Scientist: A phenylalanine sits amid the helical binding site of this target, a spore coat protein from Bacillota. What does a minibinder need to fit around it?

The target's sequence is: MALKNTLNLGNINQQELQSIREIASSHQMMATKFDFYSNQCQDQQLKQLFKQSGQDAQTTATNLTNSL

The starting binder, our first baseline, is: MSVKEEYEKVVEKSAEKIEAMWEEHQKKVKEDGFDPEEAKKYFLEAAKTHIEAYKNEPELLDYLEKVIKERAKYEELKELVLKEIEKVKKENQ

Structure prediction before any mutation:
Amino acid sequence: MALKNTLNLGNINQQELQSIREIASSHQMMATKFDFYSNQCQDQQLKQLFKQSGQDAQTTATNLTNSL
Amino acid sequence: MSVKEEYEKVVEKSAEKIEAMWEEHQKKVKEDGFDPEEAKKYFLEAAKTHIEAYKNEPELLDYLEKVIKERAKYEELKELVLKEIEKVKKENQ
């Protein structure tokens, strides 16, 4: 999915900057975990749900990172 | 819009995805004869993944808890997810 929701952060302080980095990192880990669950799942509908969840997490991580 | 308001949107999407995952697992149990315990196991791993994304951000974890309490449509989902949120909060103490 294209980068749809980069944040308009304006002036941010160091605590906000670190929080954005933490949440981006956490969503990147989430993307990795959902991709793993997708590969382990035999049911095609649940497999696709996990795959979509991973793609959504990656998009969130990318949008957060690109807001910096 | 403030950074806080933007983070709340991210948390709200996590709550929506947890709800969607619960609904899909319940549908599989009811319609396709999935083992209820196996379906619950997959749901819990997905929910934990979302919850752990906020483990180092106490305000966002509190907001996720609030959203689940106020918006979750299913009592069993609410019980399971709130229990996991409290577990993560204790690990941070």

Colleague: Every structure and effect here is predicted, and none is measured. That residue, target Phe34, meets binder Met21 from helix 1 and Ala46, Thr49 and His50 from helix 2.

Scientist: Does changing binder Lys17 to Arg hurt predicted binding?

Colleague: No, it is essentially unchanged. Both side chains form a salt bridge from helix 1 to target Asp56. Arginine adds a hydrogen bond to target Ser53 without evident benefit, so lysine stays.

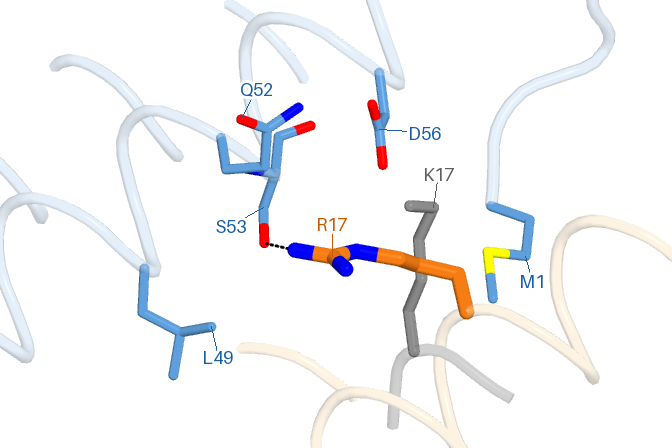
Binder Lys17 to Arg near target Ser53 and Asp56, with the old side chain gray, the new one orange and target residues blue. In every panel, a dashed line is a polar contact in that particular model; a bond that most other predictions lack is treated as absent in the text.

Scientist: What's the likely effect of binder Met21 to Ser with Phe34 to Lys?

Colleague: Likely a loss in binding, with no reliable placement on the target. In the baseline, Met21 touches target Phe34, Leu49 and Phe50, while the binder's own Phe34, in a loop, lies against target Asp43 and Leu46. Losing nonpolar surface may be the cost, though neither substitution can be singled out.

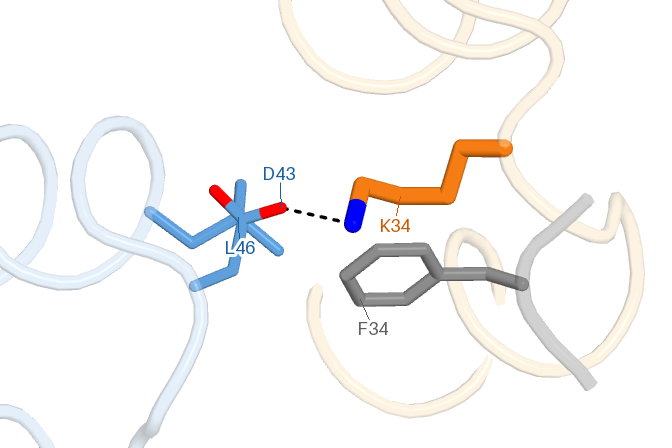
Binder Phe34 to Lys near target Asp43 and Leu46.

Scientist: True or false: binder Val3 to Ala with Glu24 to Asp is predicted to favor binding.

Colleague: False; it is predicted to disfavor binding strongly. These helix 1 residues normally rest on target Glu16 and Leu49, respectively. Both become shorter and may lose their reach, but the variant's position is uncertain.

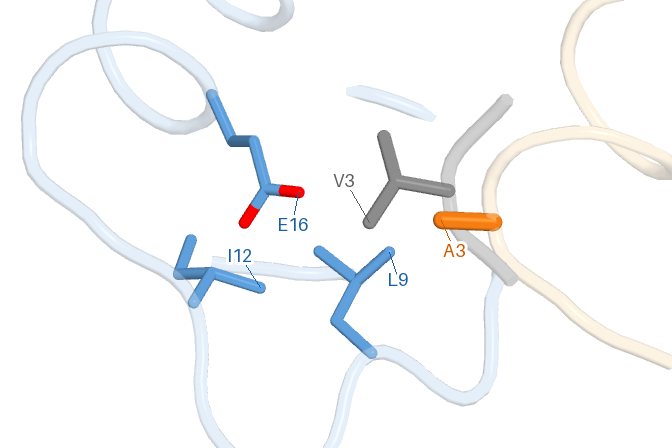
Binder Val3 to Ala, overlaid on the baseline pose, near target Leu9, Ile12 and Glu16.

Scientist: Would binder Ser14 to Asn with Met21 to Tyr be expected to mature affinity?

Colleague: No, predicted affinity erodes sharply. Ser14, on helix 1, only grazes target His27, whereas Met21 sits in the nonpolar patch. Either larger replacement might crowd the interface, but no dependable complex emerges to show it.

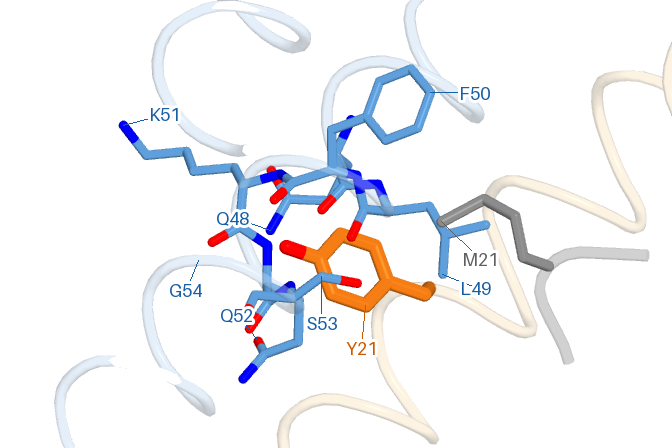
Binder Met21 to Tyr, overlaid on the baseline pose, near target Leu49, Phe50 and Ser53.

Scientist: After Ser14 to Tyr and Glu57 to Asp, does the modelled binder attach better?

Colleague: No, it is predicted to attach far less well, in no clear orientation. Baseline Glu57, in a loop, hydrogen-bonds to target Ser19 and touches Ile23. Aspartate may fall short of them, or tyrosine may be too bulky beside target His27.

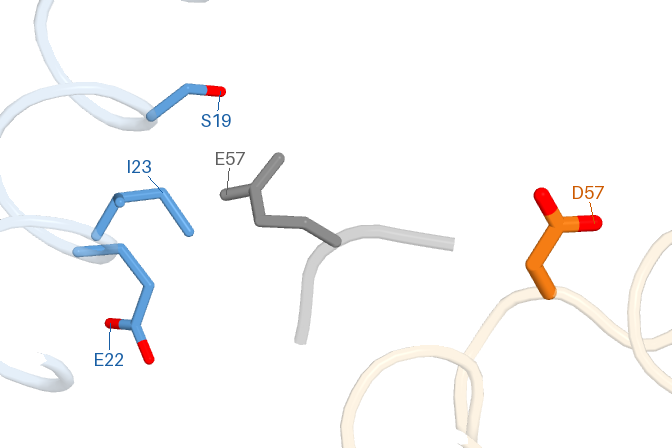
Binder Glu57 to Asp, overlaid on the baseline pose, near target Ser19, Glu22 and Ile23.

Scientist: Does binder Lys28 to Leu with Ala46 to Asp hurt?

Colleague: Yes, predicted binding suffers badly, and the docking is unresolved. Leucine cannot make the salt bridge to target Asp43 or the hydrogen bond to Gln45 that Lys28 offers from helix 1. Aspartate also puts a charge where alanine meets target Phe34. Either could be responsible.

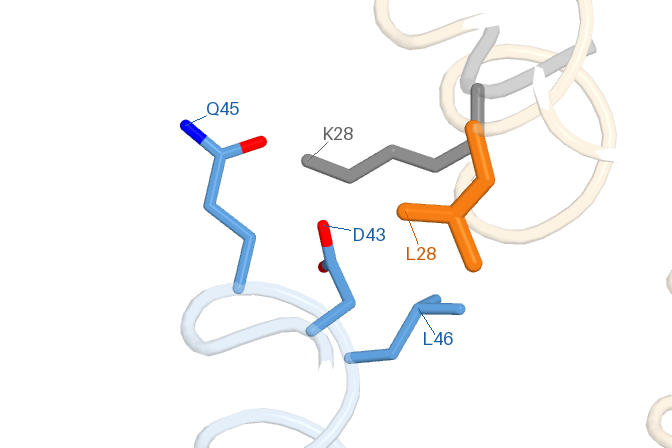
Binder Lys28 to Leu, overlaid on the baseline pose, near target Asp43, Gln45 and Leu46.

Scientist: What's the likely effect of binder Glu52 to Val with Ala53 to Ser?

Colleague: Likely a large loss in binding. On the baseline's helix 2, Glu52 pairs with target Lys33, and Ala53 makes a backbone hydrogen bond to target Ser26. Removing the charge or adding a hydroxyl could matter, but without a trustworthy arrangement the cause stays open.

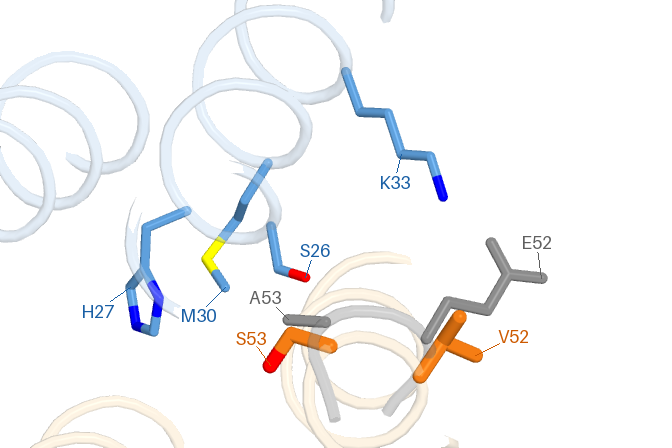
Binder Glu52 to Val and Ala53 to Ser near target Ser26, His27, Met30 and Lys33.

Scientist: True or false: binder Glu24 to Leu is predicted to favor binding.

Colleague: True, and by a wide margin. Glutamate touches only target Leu49, while leucine also reaches Gln45 and Leu46. A nonpolar side chain probably covers those target leucines better than a carboxylate, which is costly to strip of water. This variant becomes the baseline.

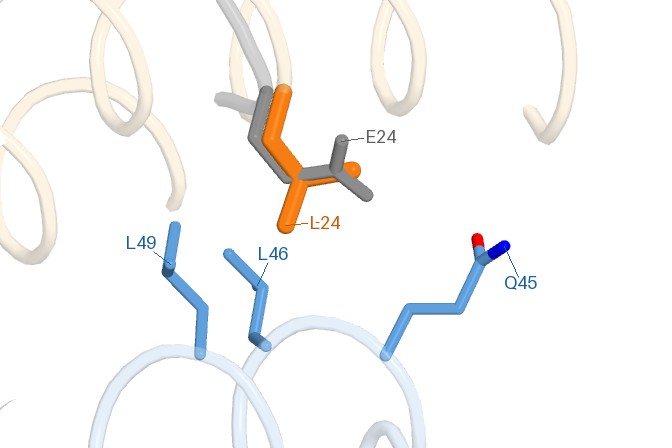
Binder Glu24 to Leu near target Gln45, Leu46 and Leu49.

Scientist: Would binder Met21 to Trp be expected to mature affinity?

Colleague: No, predicted affinity stays flat. Tryptophan keeps the contacts with target Leu49 and Phe50 and adds a hydrogen bond to Ser53. There seems to be room for a large ring, so size alone hardly explains the earlier variant containing tyrosine here. Methionine stays.

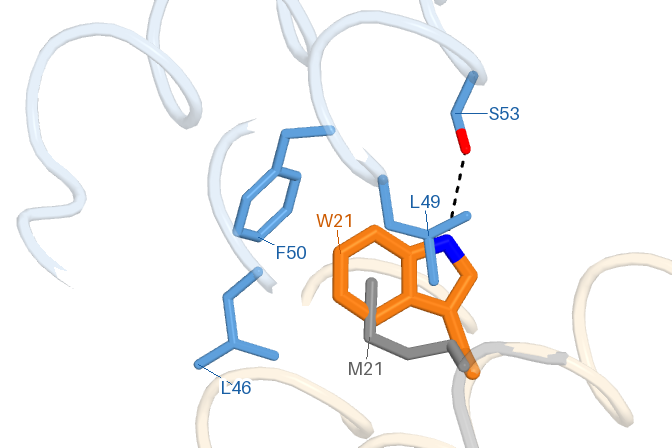
Binder Met21 to Trp near target Leu49, Phe50 and Ser53.

Scientist: After Leu24 to His, does the modelled binder attach better?

Colleague: No, it is predicted to attach far less well. Histidine keeps target Leu49 but lets go of Gln45 and Leu46, resembling the original glutamate. That suggests broad nonpolar coverage matters here, and leucine stays.

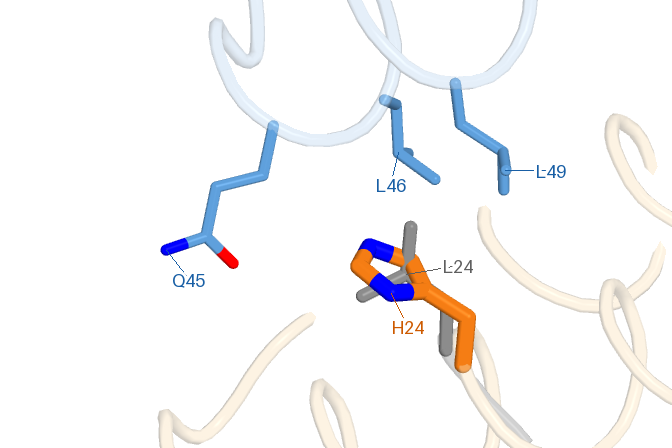
Binder Leu24 to His near target Gln45, Leu46 and Leu49.

Scientist: Does binder Phe34 to Asn hurt?

Colleague: No, predicted binding is essentially unchanged. Asparagine gives up the ring's contacts with target Asp43 and Leu46, while binder His25 now touches that leucine. The loop's ring appears dispensable, though the baseline stands.

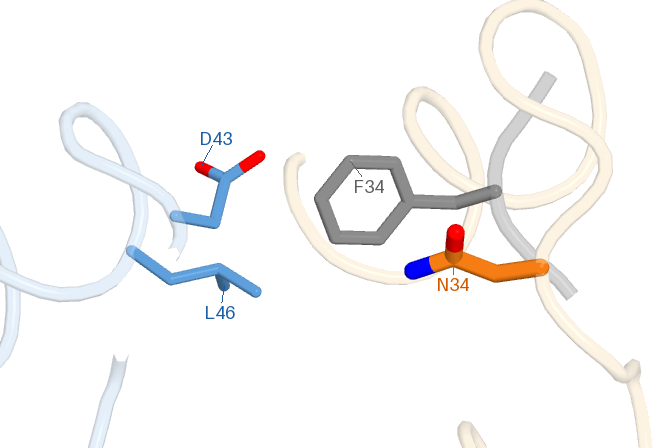
Binder Phe34 to Asn near target Asp43 and Leu46.

Scientist: What's the likely effect of binder Glu6 to Leu with Phe34 to Met?

Colleague: Likely a gain in binding. Glu6, on helix 1, has no stable partner in this baseline, whereas leucine reaches target Leu3, Leu7, Leu9, Ile20 and Leu64. Methionine preserves the loop's contacts with target Asp43 and Leu46. Filling the nonpolar cluster is a plausible reason, but the substitutions come together, and both enter the baseline.

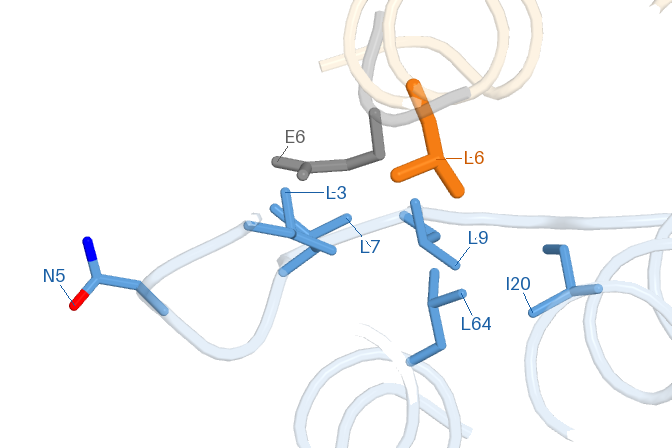
Binder Glu6 to Leu near target Leu3, Leu7, Leu9, Ile20 and Leu64.

Scientist: True or false: binder Tyr7 to Leu is predicted to favor binding.

Colleague: True. This helix 1 tyrosine hydrogen-bonds to target Ser19 and leans on Ile23. Leucine gives up the bond but touches both, along with target Leu64. A compact nonpolar fit seems worth more than the hydroxyl, and the substitution is carried forward.

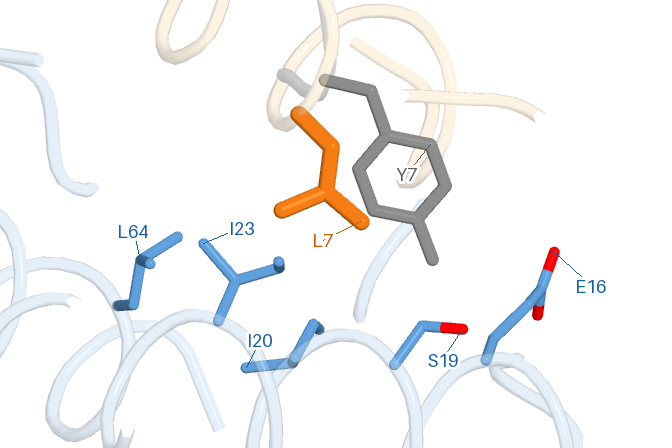
Binder Tyr7 to Leu near target Ser19, Ile23 and Leu64.

Scientist: Would binder Met21 to Arg be expected to mature affinity?

Colleague: No, computed affinity holds level. Arginine still lies on target Leu49 and Phe50 and, like tryptophan, hydrogen-bonds to Ser53. Its long hydrocarbon stem probably stands in for methionine, which the baseline retains.

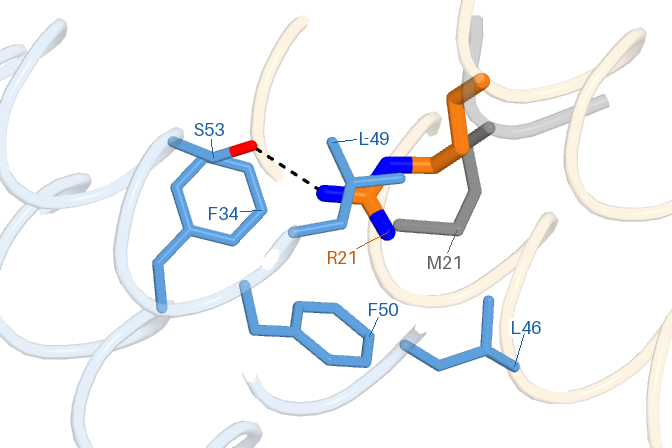
Binder Met21 to Arg near target Leu49, Phe50 and Ser53.

Scientist: After Ala20 to Leu, does the modelled binder attach better?

Colleague: No, the prediction is about as before. Either side chain merely brushes target Leu49 from helix 1, so the extra nonpolar surface apparently has little to cover. Alanine stays.

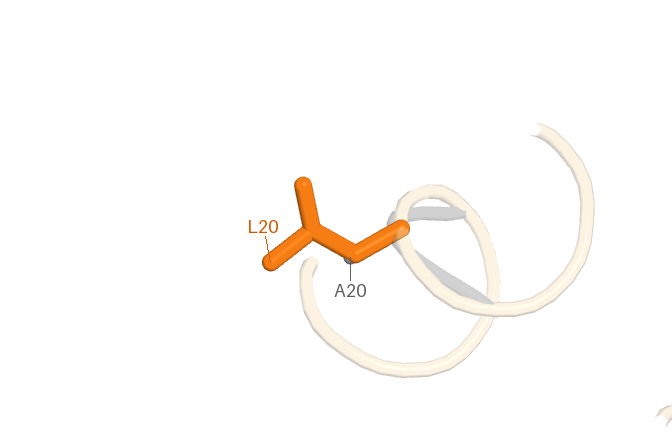
Binder Ala20 to Leu, with no target residue close enough to be drawn.

Scientist: Does binder Ala20 to Leu with Glu57 to Leu hurt?

Colleague: No, predicted binding hardly moves, and neither is kept. Position 20 remains peripheral. Leu57 loses the hydrogen bond to target Ser19 but still touches Ser19, Glu22 and Ile23, suggesting that the bond is optional when the packing survives.

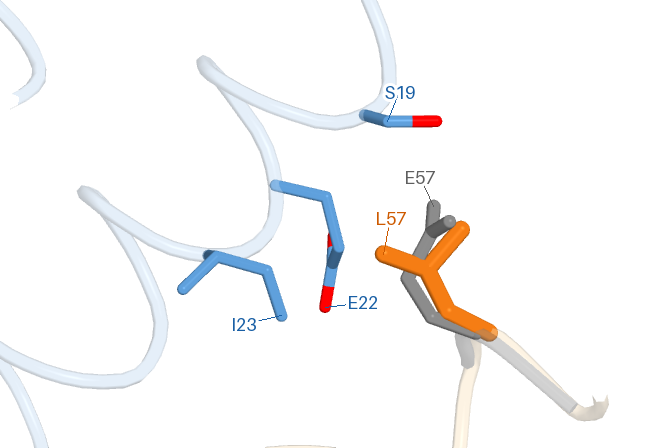
Binder Glu57 to Leu near target Ser19, Glu22 and Ile23.

Scientist: What's the likely effect of binder Ala53 to Gln?

Colleague: Likely a loss in binding. Glutamine keeps the backbone bond to target Ser26, presses against Ser26, His27 and Met30, and hydrogen-bonds to His27. Meanwhile binder Leu7 loses target Leu64, and binder Val10 loses target His27. The contacts alone don't explain the loss, though the larger side chain may displace its neighbors. Alanine stays.

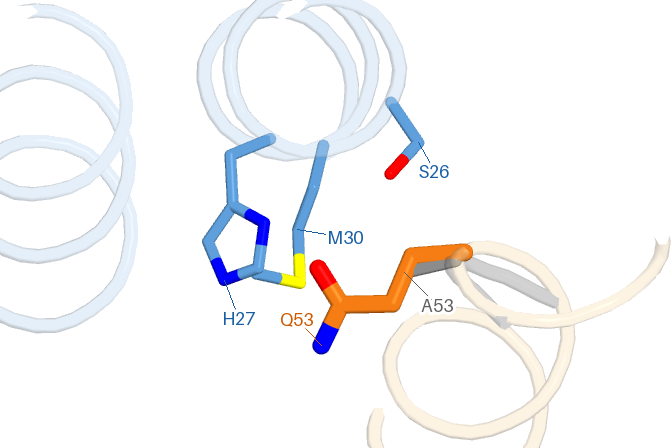
Binder Ala53 to Gln near target Ser26, His27 and Met30.

Scientist: Which variant ranks best overall?

Colleague: The binder combining Glu6 to Leu, Tyr7 to Leu, Glu24 to Leu and Phe34 to Met. It is predicted to bind far better than the start, with a confidently modelled interface.

Its sequence is: MSVKELLEKVVEKSAEKIEAMWELHQKKVKEDGMDPEEAKKYFLEAAKTHIEAYKNEPELLDYLEKVIKERAKYEELKELVLKEIEKVKKENQ

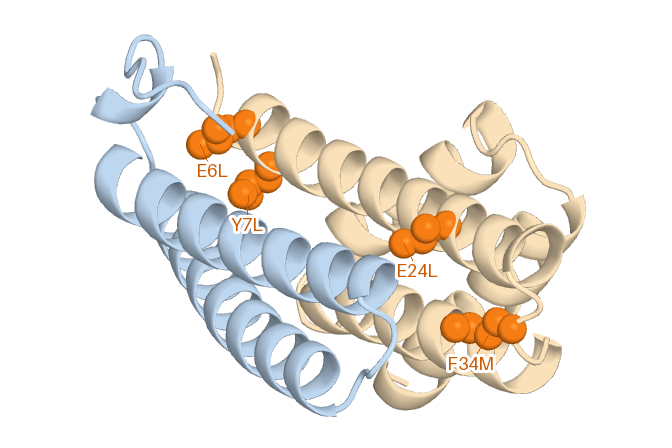
The final complex, with the target pale blue, the binder pale orange and side chains that differ from the start as orange spheres.

Scientist: So what does this target want from a binder?

Colleague: The predictions favor leucines where binder helix 1 meets nonpolar patches: most clearly at 24, against target Leu46 and Leu49, then at 7, against target Ile23 and Leu64, and probably at 6. Binder position 21 accepts varied long side chains that cover target Leu49 and Phe50, while 17, 20, 34 and 57 allow some latitude.

The favored design also keeps binder Ala46, Thr49 and His50 around target Phe34, a small residue at 53, and positive charges facing target Asp43 and Asp56, though most of these are not examined singly. The predictions argue against glutamate or histidine at binder position 24 and glutamine at 53, and against assuming that an added hydrogen bond means tighter binding.